# Reshaping a nanobody against NrdH

The target is the bacterial glutaredoxin-like protein NrdH: MTAINIKSARVVIYTTLRCPHCQHLKRWLKRNKVPFLDFNVGKPGKMQKQFFEIGGQTVPLIVIGSNKFVGFNPNQLKKVLQREGLL

The starting binder is a nanobody: EVQLVESGGGLVQPGGSLRLSCAASGRTSGILDMGWFRQAPGQEREFVALIIISTGRTDYSDSAKGRFTISRDNAKNTVYLQMNSLKPEDTGVYFCAALVSGPQNRFYWGQGTQVTVSS

Backbone model:
Amino acid sequence: MTAINIKSARVVIYTTLRCPHCQHLKRWLKRNKVPFLDFNVGKPGKMQKQFFEIGGQTVPLIVIGSNKFVGFNPNQLKKVLQREGLL
Amino acid sequence: EVQLVESGGGLVQPGGSLRLSCAASGRTSGILDMGWFRQAPGQEREFVALIIISTGRTDYSDSAKGRFTISRDNAKNTVYLQMNSLKPEDTGVYFCAALVSGPQNRFYWGQGTQVTVSS
Repeated sequence: MTAINIKSARVVIYTTLRCPHCQHLKRWLKRNKVPFLDFNVGKPGKMQKQFFEIGGQTVPLIVIGSNKFVGFNPNQLKKVLQREGLL
Repeated sequence: EVQLVESGGGLVQPGGSLRLSCAASGRTSGILDMGWFRQAPGQEREFVALIIISTGRTDYSDSAKGRFTISRDNAKNTVYLQMNSLKPEDTGVYFCAALVSGPQNRFYWGQGTQVTVSS
């Protein structure tokens, strides 16, 4: 099914458990049918290491292309996704 | 809003032991997890140990298992890393970290304490 063309999970989010804004972000992305990869960084491992290497401190952290966005701001996120052709 | 201060580093011979301490201050009621990371010169910072504050459950890197023990003193908001059977490969700066809850969850870091394992 090429119409959905989901090969580009162009949105990566870094989250932890017990994180209300992370939960709100995931719900918002799903409602808007935006594909994303969710990397849990509350546990040690490759994804946590990657998170610290890119300067991560606070979750949720949203990465779209080369841009990083701290926290969940739906108005800002909508504008960015529209600019990138993902929404 | 959370400050972490490490202590207990130093110079020790191979096979020796050290006990690191990390005292947390500030808004400590929101601390979810605390742990230790280390960084050798020219290397990336690597995980050593963590403890989940609410349950006391612990996790260790492969290099730390069997030699290092993380523990806590809830009355003092302090965690410890007991390091036994130290090897030259354990040399590095040891950083305390805390995951703290809020509207957004945040990692806080101490300034680090030097551990040197050499004769």

The site includes target loop residues T16, C19, V41 and Q57 to V59, and helix residues H21, F51 and F52. The binder meets it mainly through its CDR3 loop and neighbouring framework. Numbering runs sequentially along each chain, not by an antibody scheme. All structures and binding effects here are a model's plausible guesses, not measurements.

## Round 1: F to Y at position 107

Binder F107, in CDR3, rests against target V41, F51 and F52, and its backbone hydrogen-bonds to that of Q57. What does adding a hydroxyl do?

Result: Predicted affinity is far lower, and the model cannot place the binder reliably. This greasy patch probably accommodates a hydroxyl poorly.

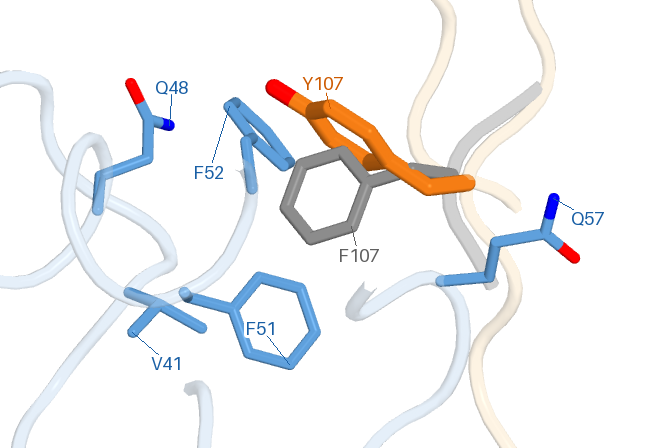
F to Y at 107, overlaid on the earlier pose near target V41, F51 and F52, with the old side chain gray, the new orange and the target blue. Throughout, dashed lines are the polar contacts of just the one model drawn; the text counts only contacts that most of the models share.

## Round 2: D to M at position 59, F to V at position 107

Binder D59, in CDR2, only grazes target P44, while F107 covers the hydrophobic patch. How do methionine and valine fare?

Result: The pair ranks far lower, with no dependable binding geometry. Valine may leave the patch underfilled, though the swaps cannot be separated.

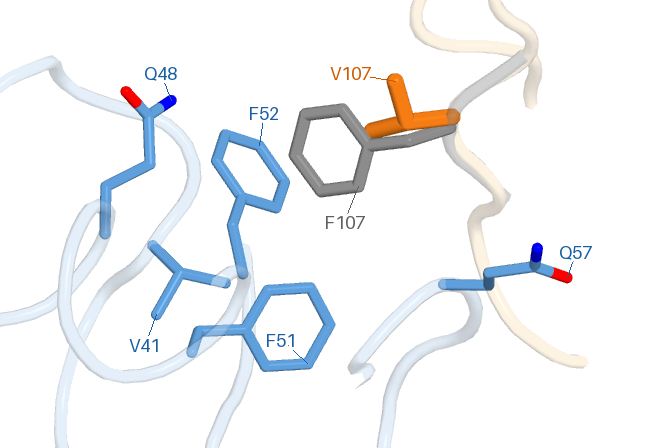
F to V at 107, overlaid on the earlier pose near target V41, F51 and F52.

## Round 3: D to S at position 59

What if binder D59, at the edge of target P44, becomes a small, neutral serine?

Result: The swap is predicted to be beneficial and enters the running best. S59 makes no lasting target contact. Binder L32 and D33 lose hold of target R18, and binder R106 stops packing on Q57. These contacts do not explain the gain.

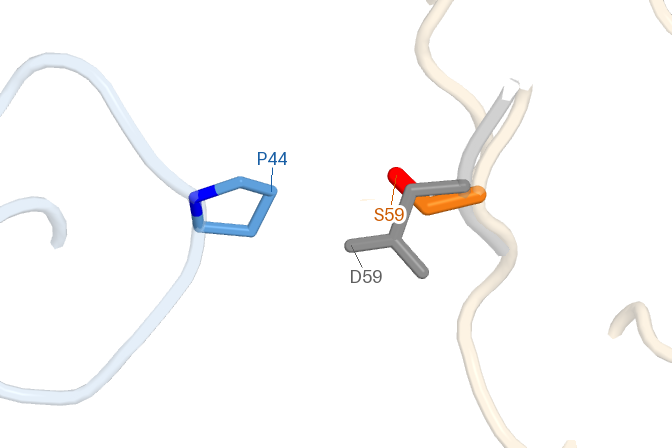
D to S at 59, beside target P44.

## Round 4: P to L at position 103, N to S at position 105

In CDR3, P103 lies against target H21 and bonds to its backbone. Binder N105 hydrogen-bonds to target T16 and the backbones of L17, R18 and V59, and touches C19. What follows from changing both?

Result: The modelled interaction gets much weaker, and the binder's placement is uncertain. Shortening the well-connected N105 is a plausible but unisolated cause.

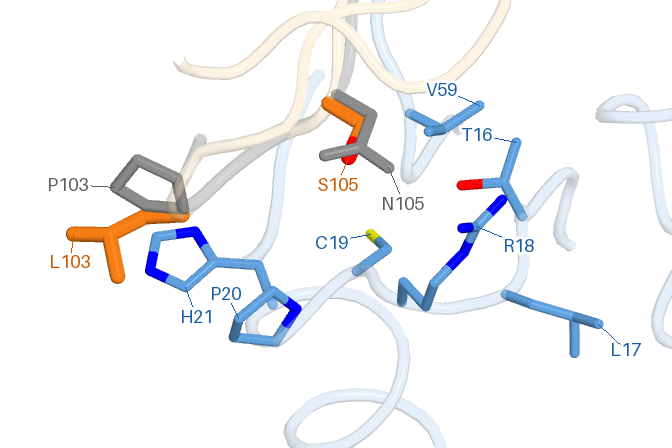
P to L at 103 and N to S at 105, near target T16, C19 and H21.

## Round 5: L to S at position 50, P to L at position 103

Binder L50, in CDR2, leans on target P44, and P103 on H21. How does serine at the first combine with leucine at the second?

Result: Predicted affinity is higher, and both swaps join S59 in the running best. S50 lets go of the target. L103 keeps the H21 contacts and adds P20, while binder R106 packs on Q57 again. Leucine's reach may help, but neither swap earns sole credit.

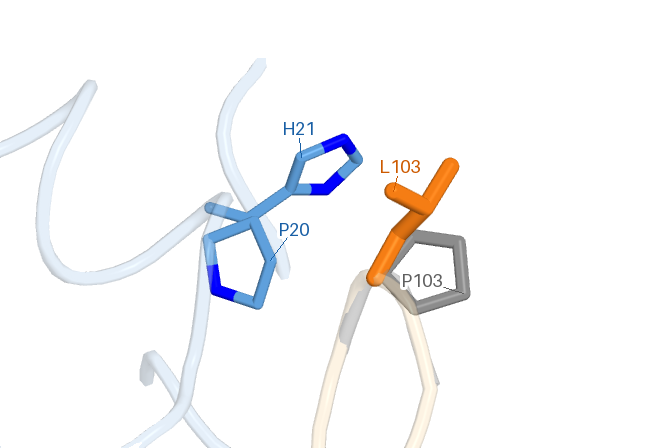
P to L at 103, beside target P20 and H21.

## Round 6: R to S at position 106, F to T at position 107

Binder R106 lies along target Q57 and hydrogen-bonds to it, next to F107 on the hydrophobic patch. What do two small polar residues do here?

Result: They are predicted to be strongly deleterious, leaving no trustworthy pose. Both probably offer too little packing surface.

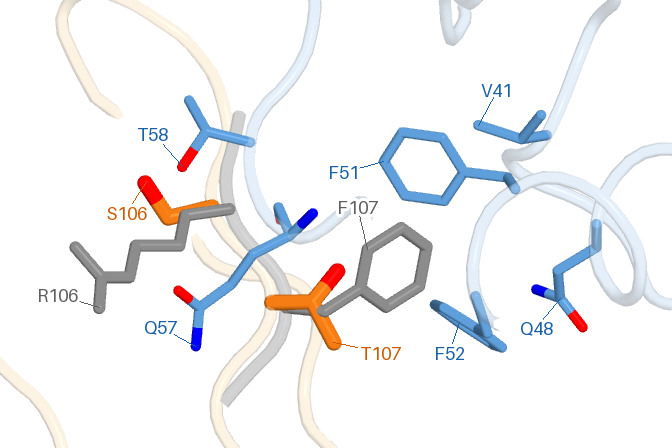
R to S at 106 and F to T at 107, overlaid on the earlier pose near target F51, F52 and Q57.

## Round 7: L to D at position 99, F to M at position 107

Binder L99, in CDR3, brushes target T16 and G42, and F107 meets V41, F51 and F52. How does the site respond to aspartate and methionine?

Result: This variant ranks far lower and has no convincing placement. Flexible methionine may replace a flat ring poorly, and the new charge could also be costly.

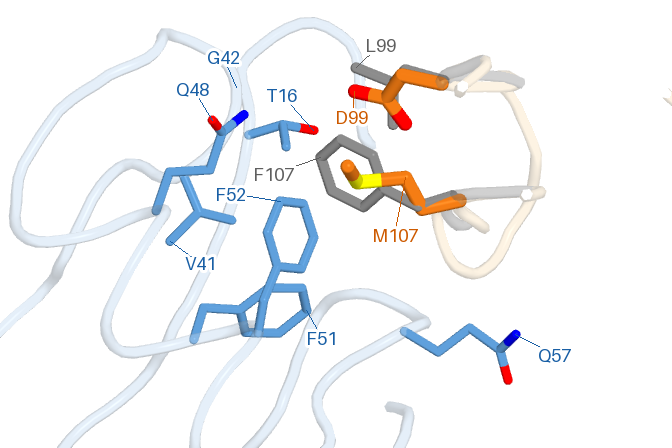
L to D at 99 and F to M at 107, overlaid on the earlier pose near target T16, F51 and F52.

## Round 8: N to S at position 105

Binder N105 links target T16, L17, R18, C19 and V59. What does serine do on its own?

Result: The modelled interaction gets weaker. S105 retains the T16 hydrogen bond and backbone pairing with V59, but loses L17, R18 and C19. It seems too short to fill the space.

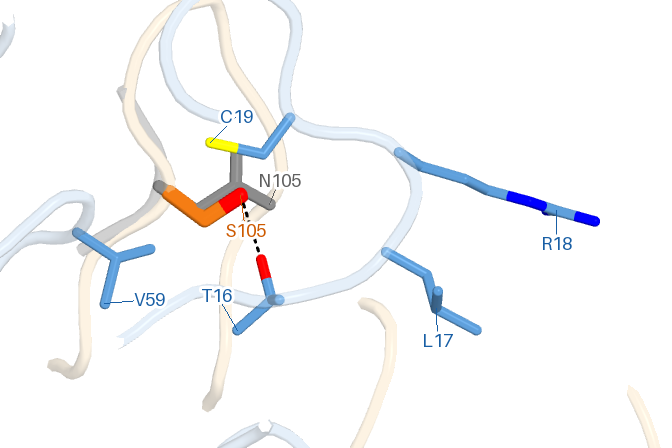
N to S at 105, among target T16, L17, R18, C19 and V59.

## Round 9: N to Y at position 105

What if binder N105, between target T16, C19 and V59, grows into tyrosine?

Result: Predicted affinity is much lower, and the model settles on no clear arrangement. The ring is probably too bulky for this spot.

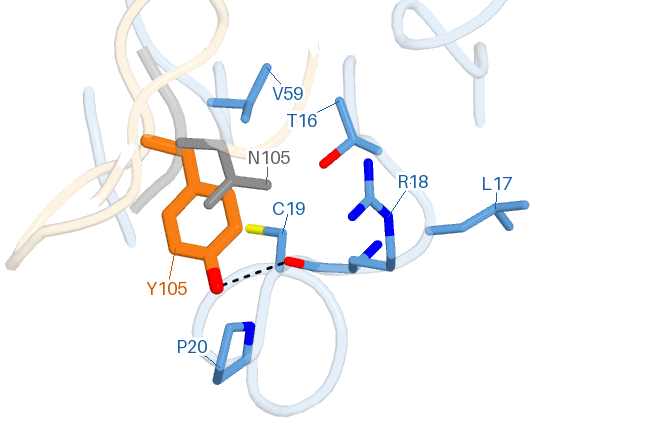
N to Y at 105, near target T16, C19, P20 and V59.

## Round 10: L to V at position 99, F to Y at position 107

Binder L99 skims target T16 and G42, while F107 sits on V41, F51 and F52. What happens when a shorter residue at 99 accompanies tyrosine?

Result: The combination is predicted to be highly deleterious, with no reliable pose. This echoes tyrosine alone and says little about valine.

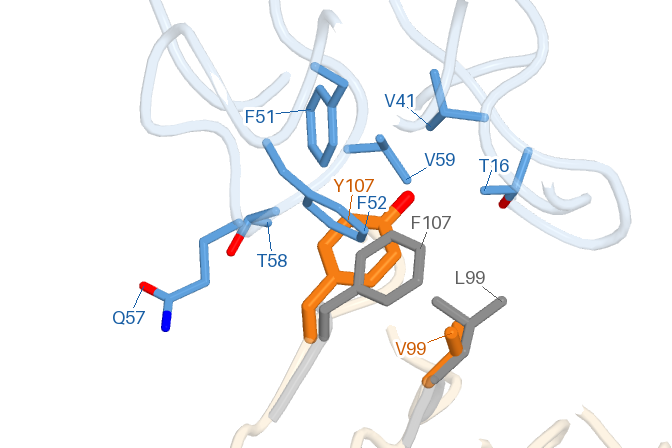
L to V at 99 and F to Y at 107, overlaid on the earlier pose near target T16, F51 and F52.

## Round 11: L to Y at position 32, N to M at position 105

Binder L32, in CDR1, touches target R18 again in the running best, and N105 bonds to T16 and nearby backbone. What do two larger side chains bring?

Result: The modelled interaction gets far weaker. Y32 has no persistent target contact. M105 packs on C19 and V59 and keeps the backbone pairing, but loses the bonds to T16, L17 and R18. Packing may not compensate for polar contacts here, although Y32 could contribute.

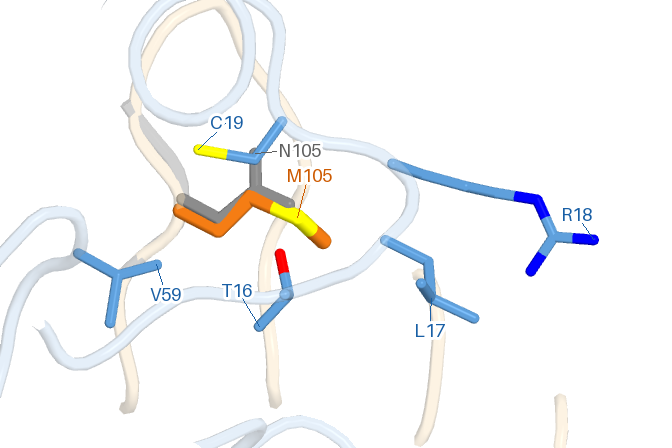
N to M at 105, near target T16, C19 and V59.

## Round 12: L to R at position 32, R to Y at position 106

Binder L32 rests on target R18, and binder R106 on Q57. How do arginine and tyrosine compare?

Result: The design ranks much lower, and its docking is uncertain. R32 may repel target R18, or Y106 may fit poorly against Q57.

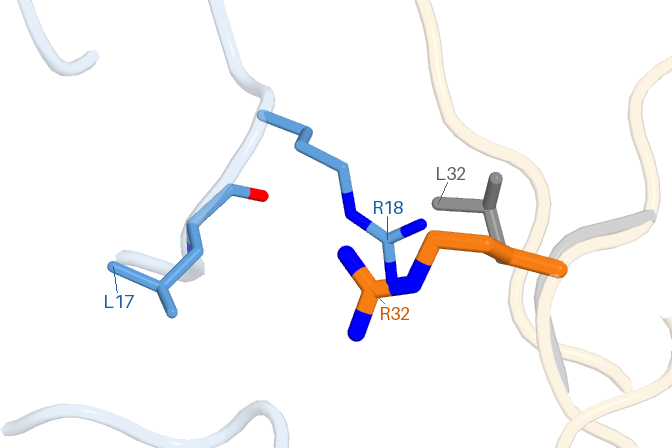
L to R at 32, overlaid on the earlier pose beside target L17 and R18.

## Round 13: L to V at position 103

Binder L103 spans target P20 and H21. What changes with one carbon fewer?

Result: Predicted affinity is lower. V103 still touches H21 but loses P20 and the backbone bond, and binder Q104 slips off H21. Leucine's extra length appears useful.

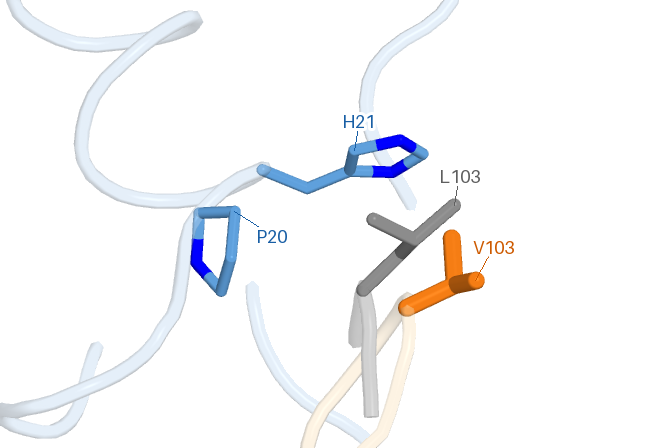
L to V at 103, beside target P20 and H21.

## Round 14: L to G at position 103, Q to F at position 104

Binder L103 covers target P20 and H21, while its CDR3 neighbour Q104 touches H21, T58 and G71. What comes of moving bulk one position along?

Result: The pair is predicted to be deleterious. G103 keeps only the backbone bond to H21, F104 loses G71, and binder N105 loses its bond to L17. Binder D33 gains a salt bridge to target R18, and binder E44 touches K49, but these apparently cannot offset the losses.

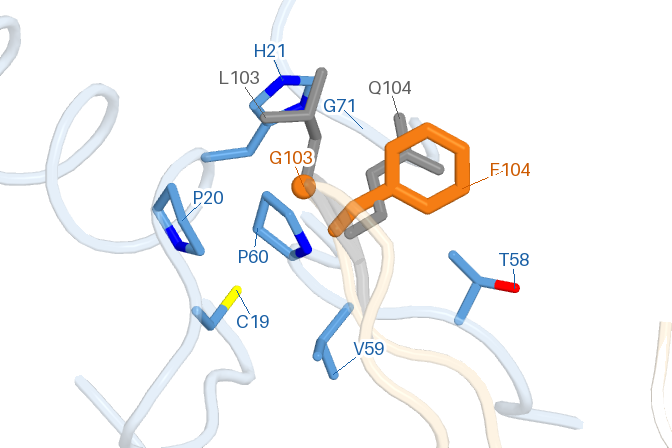
L to G at 103 and Q to F at 104, near target P20, H21, T58 and G71.

## Round 15: R to K at position 106, F to L at position 107

Binder R106 engages target Q57, and F107 the hydrophobic patch. What happens when charge and hydrophobicity stay but shapes change?

Result: The variant ranks far lower, without a credible pose. Hydrophobicity alone may be insufficient at 107, though lysine may share responsibility.

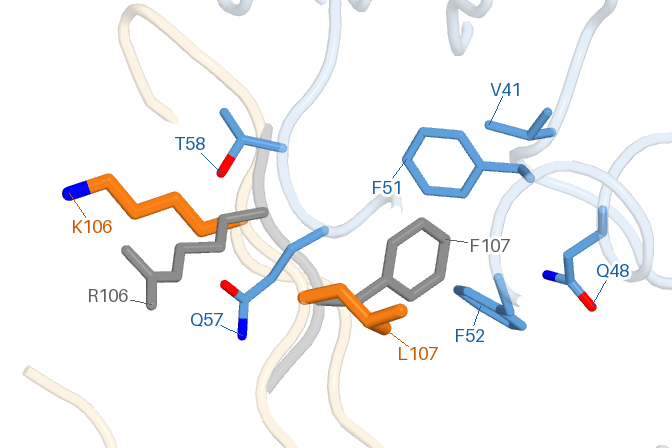
R to K at 106 and F to L at 107, overlaid on the earlier pose near target F51, F52 and Q57.

## Round 16: N to D at position 105, F to W at position 107

Binder N105 bonds to target T16 and nearby backbone, and F107 contacts V41, F51 and F52. How do an acid and a larger ring fare?

Result: The modelled interaction gets stronger, and both swaps enter the running best. D105 loses the bonds to L17 and R18 but keeps its T16, C19 and V59 contacts and adds packing on T16. W107 holds the patch, reaches V59 and adds a hydrogen bond to Q57. A broader ring and a polar residue of unchanged size plausibly suit the site, but their contributions are not separable.

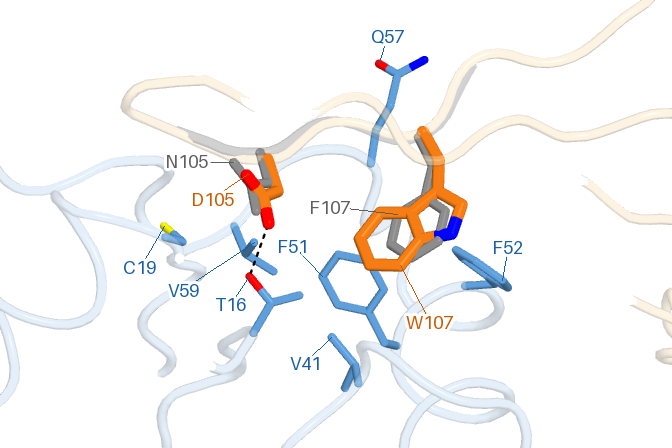
N to D at 105 and F to W at 107, among target T16, C19, F51, F52, Q57 and V59.

## The final design

The overall best carries S50, S59, L103, D105 and W107: EVQLVESGGGLVQPGGSLRLSCAASGRTSGILDMGWFRQAPGQEREFVASIIISTGRTSYSDSAKGRFTISRDNAKNTVYLQMNSLKPEDTGVYFCAALVSGLQDRWYWGQGTQVTVSS

It ranks far higher than the start, and its interface is predicted with confidence.

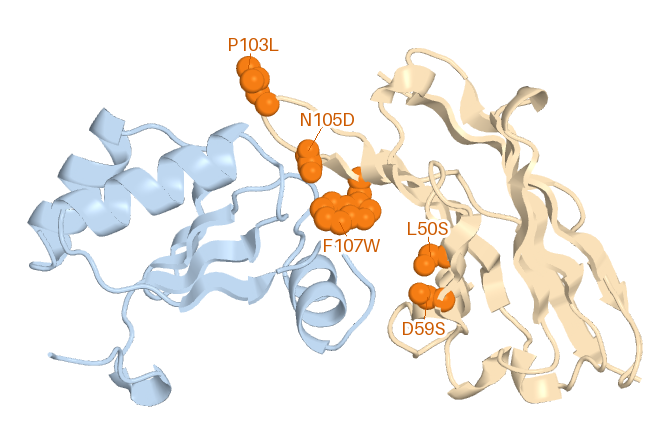
The final complex, with the target pale blue, the binder pale orange and changed side chains as orange spheres.

## What this target wants

The predictions favor an interface carried by CDR3. Binder position 107 suits phenylalanine or tryptophan against target V41, F51 and F52. Position 105 suits asparagine or aspartate, bonding to T16 while touching C19. Leucine at 103 covers P20 and H21, Q104 meets H21 and T58, and R106 lies along Q57. Backbone bonds to H21, Q57 and V59 hold the loop, supported by binder framework residues F37 and W109 on target F52, and F47 on P44. Binder positions 50 and 59 accept serine.

The predictions argue against tyrosine at 107, serine or tyrosine at 105, and shortening L103. Non-aromatic residues at 107, methionine at 105 and replacements for R106 also look risky, though they were tried only alongside other swaps.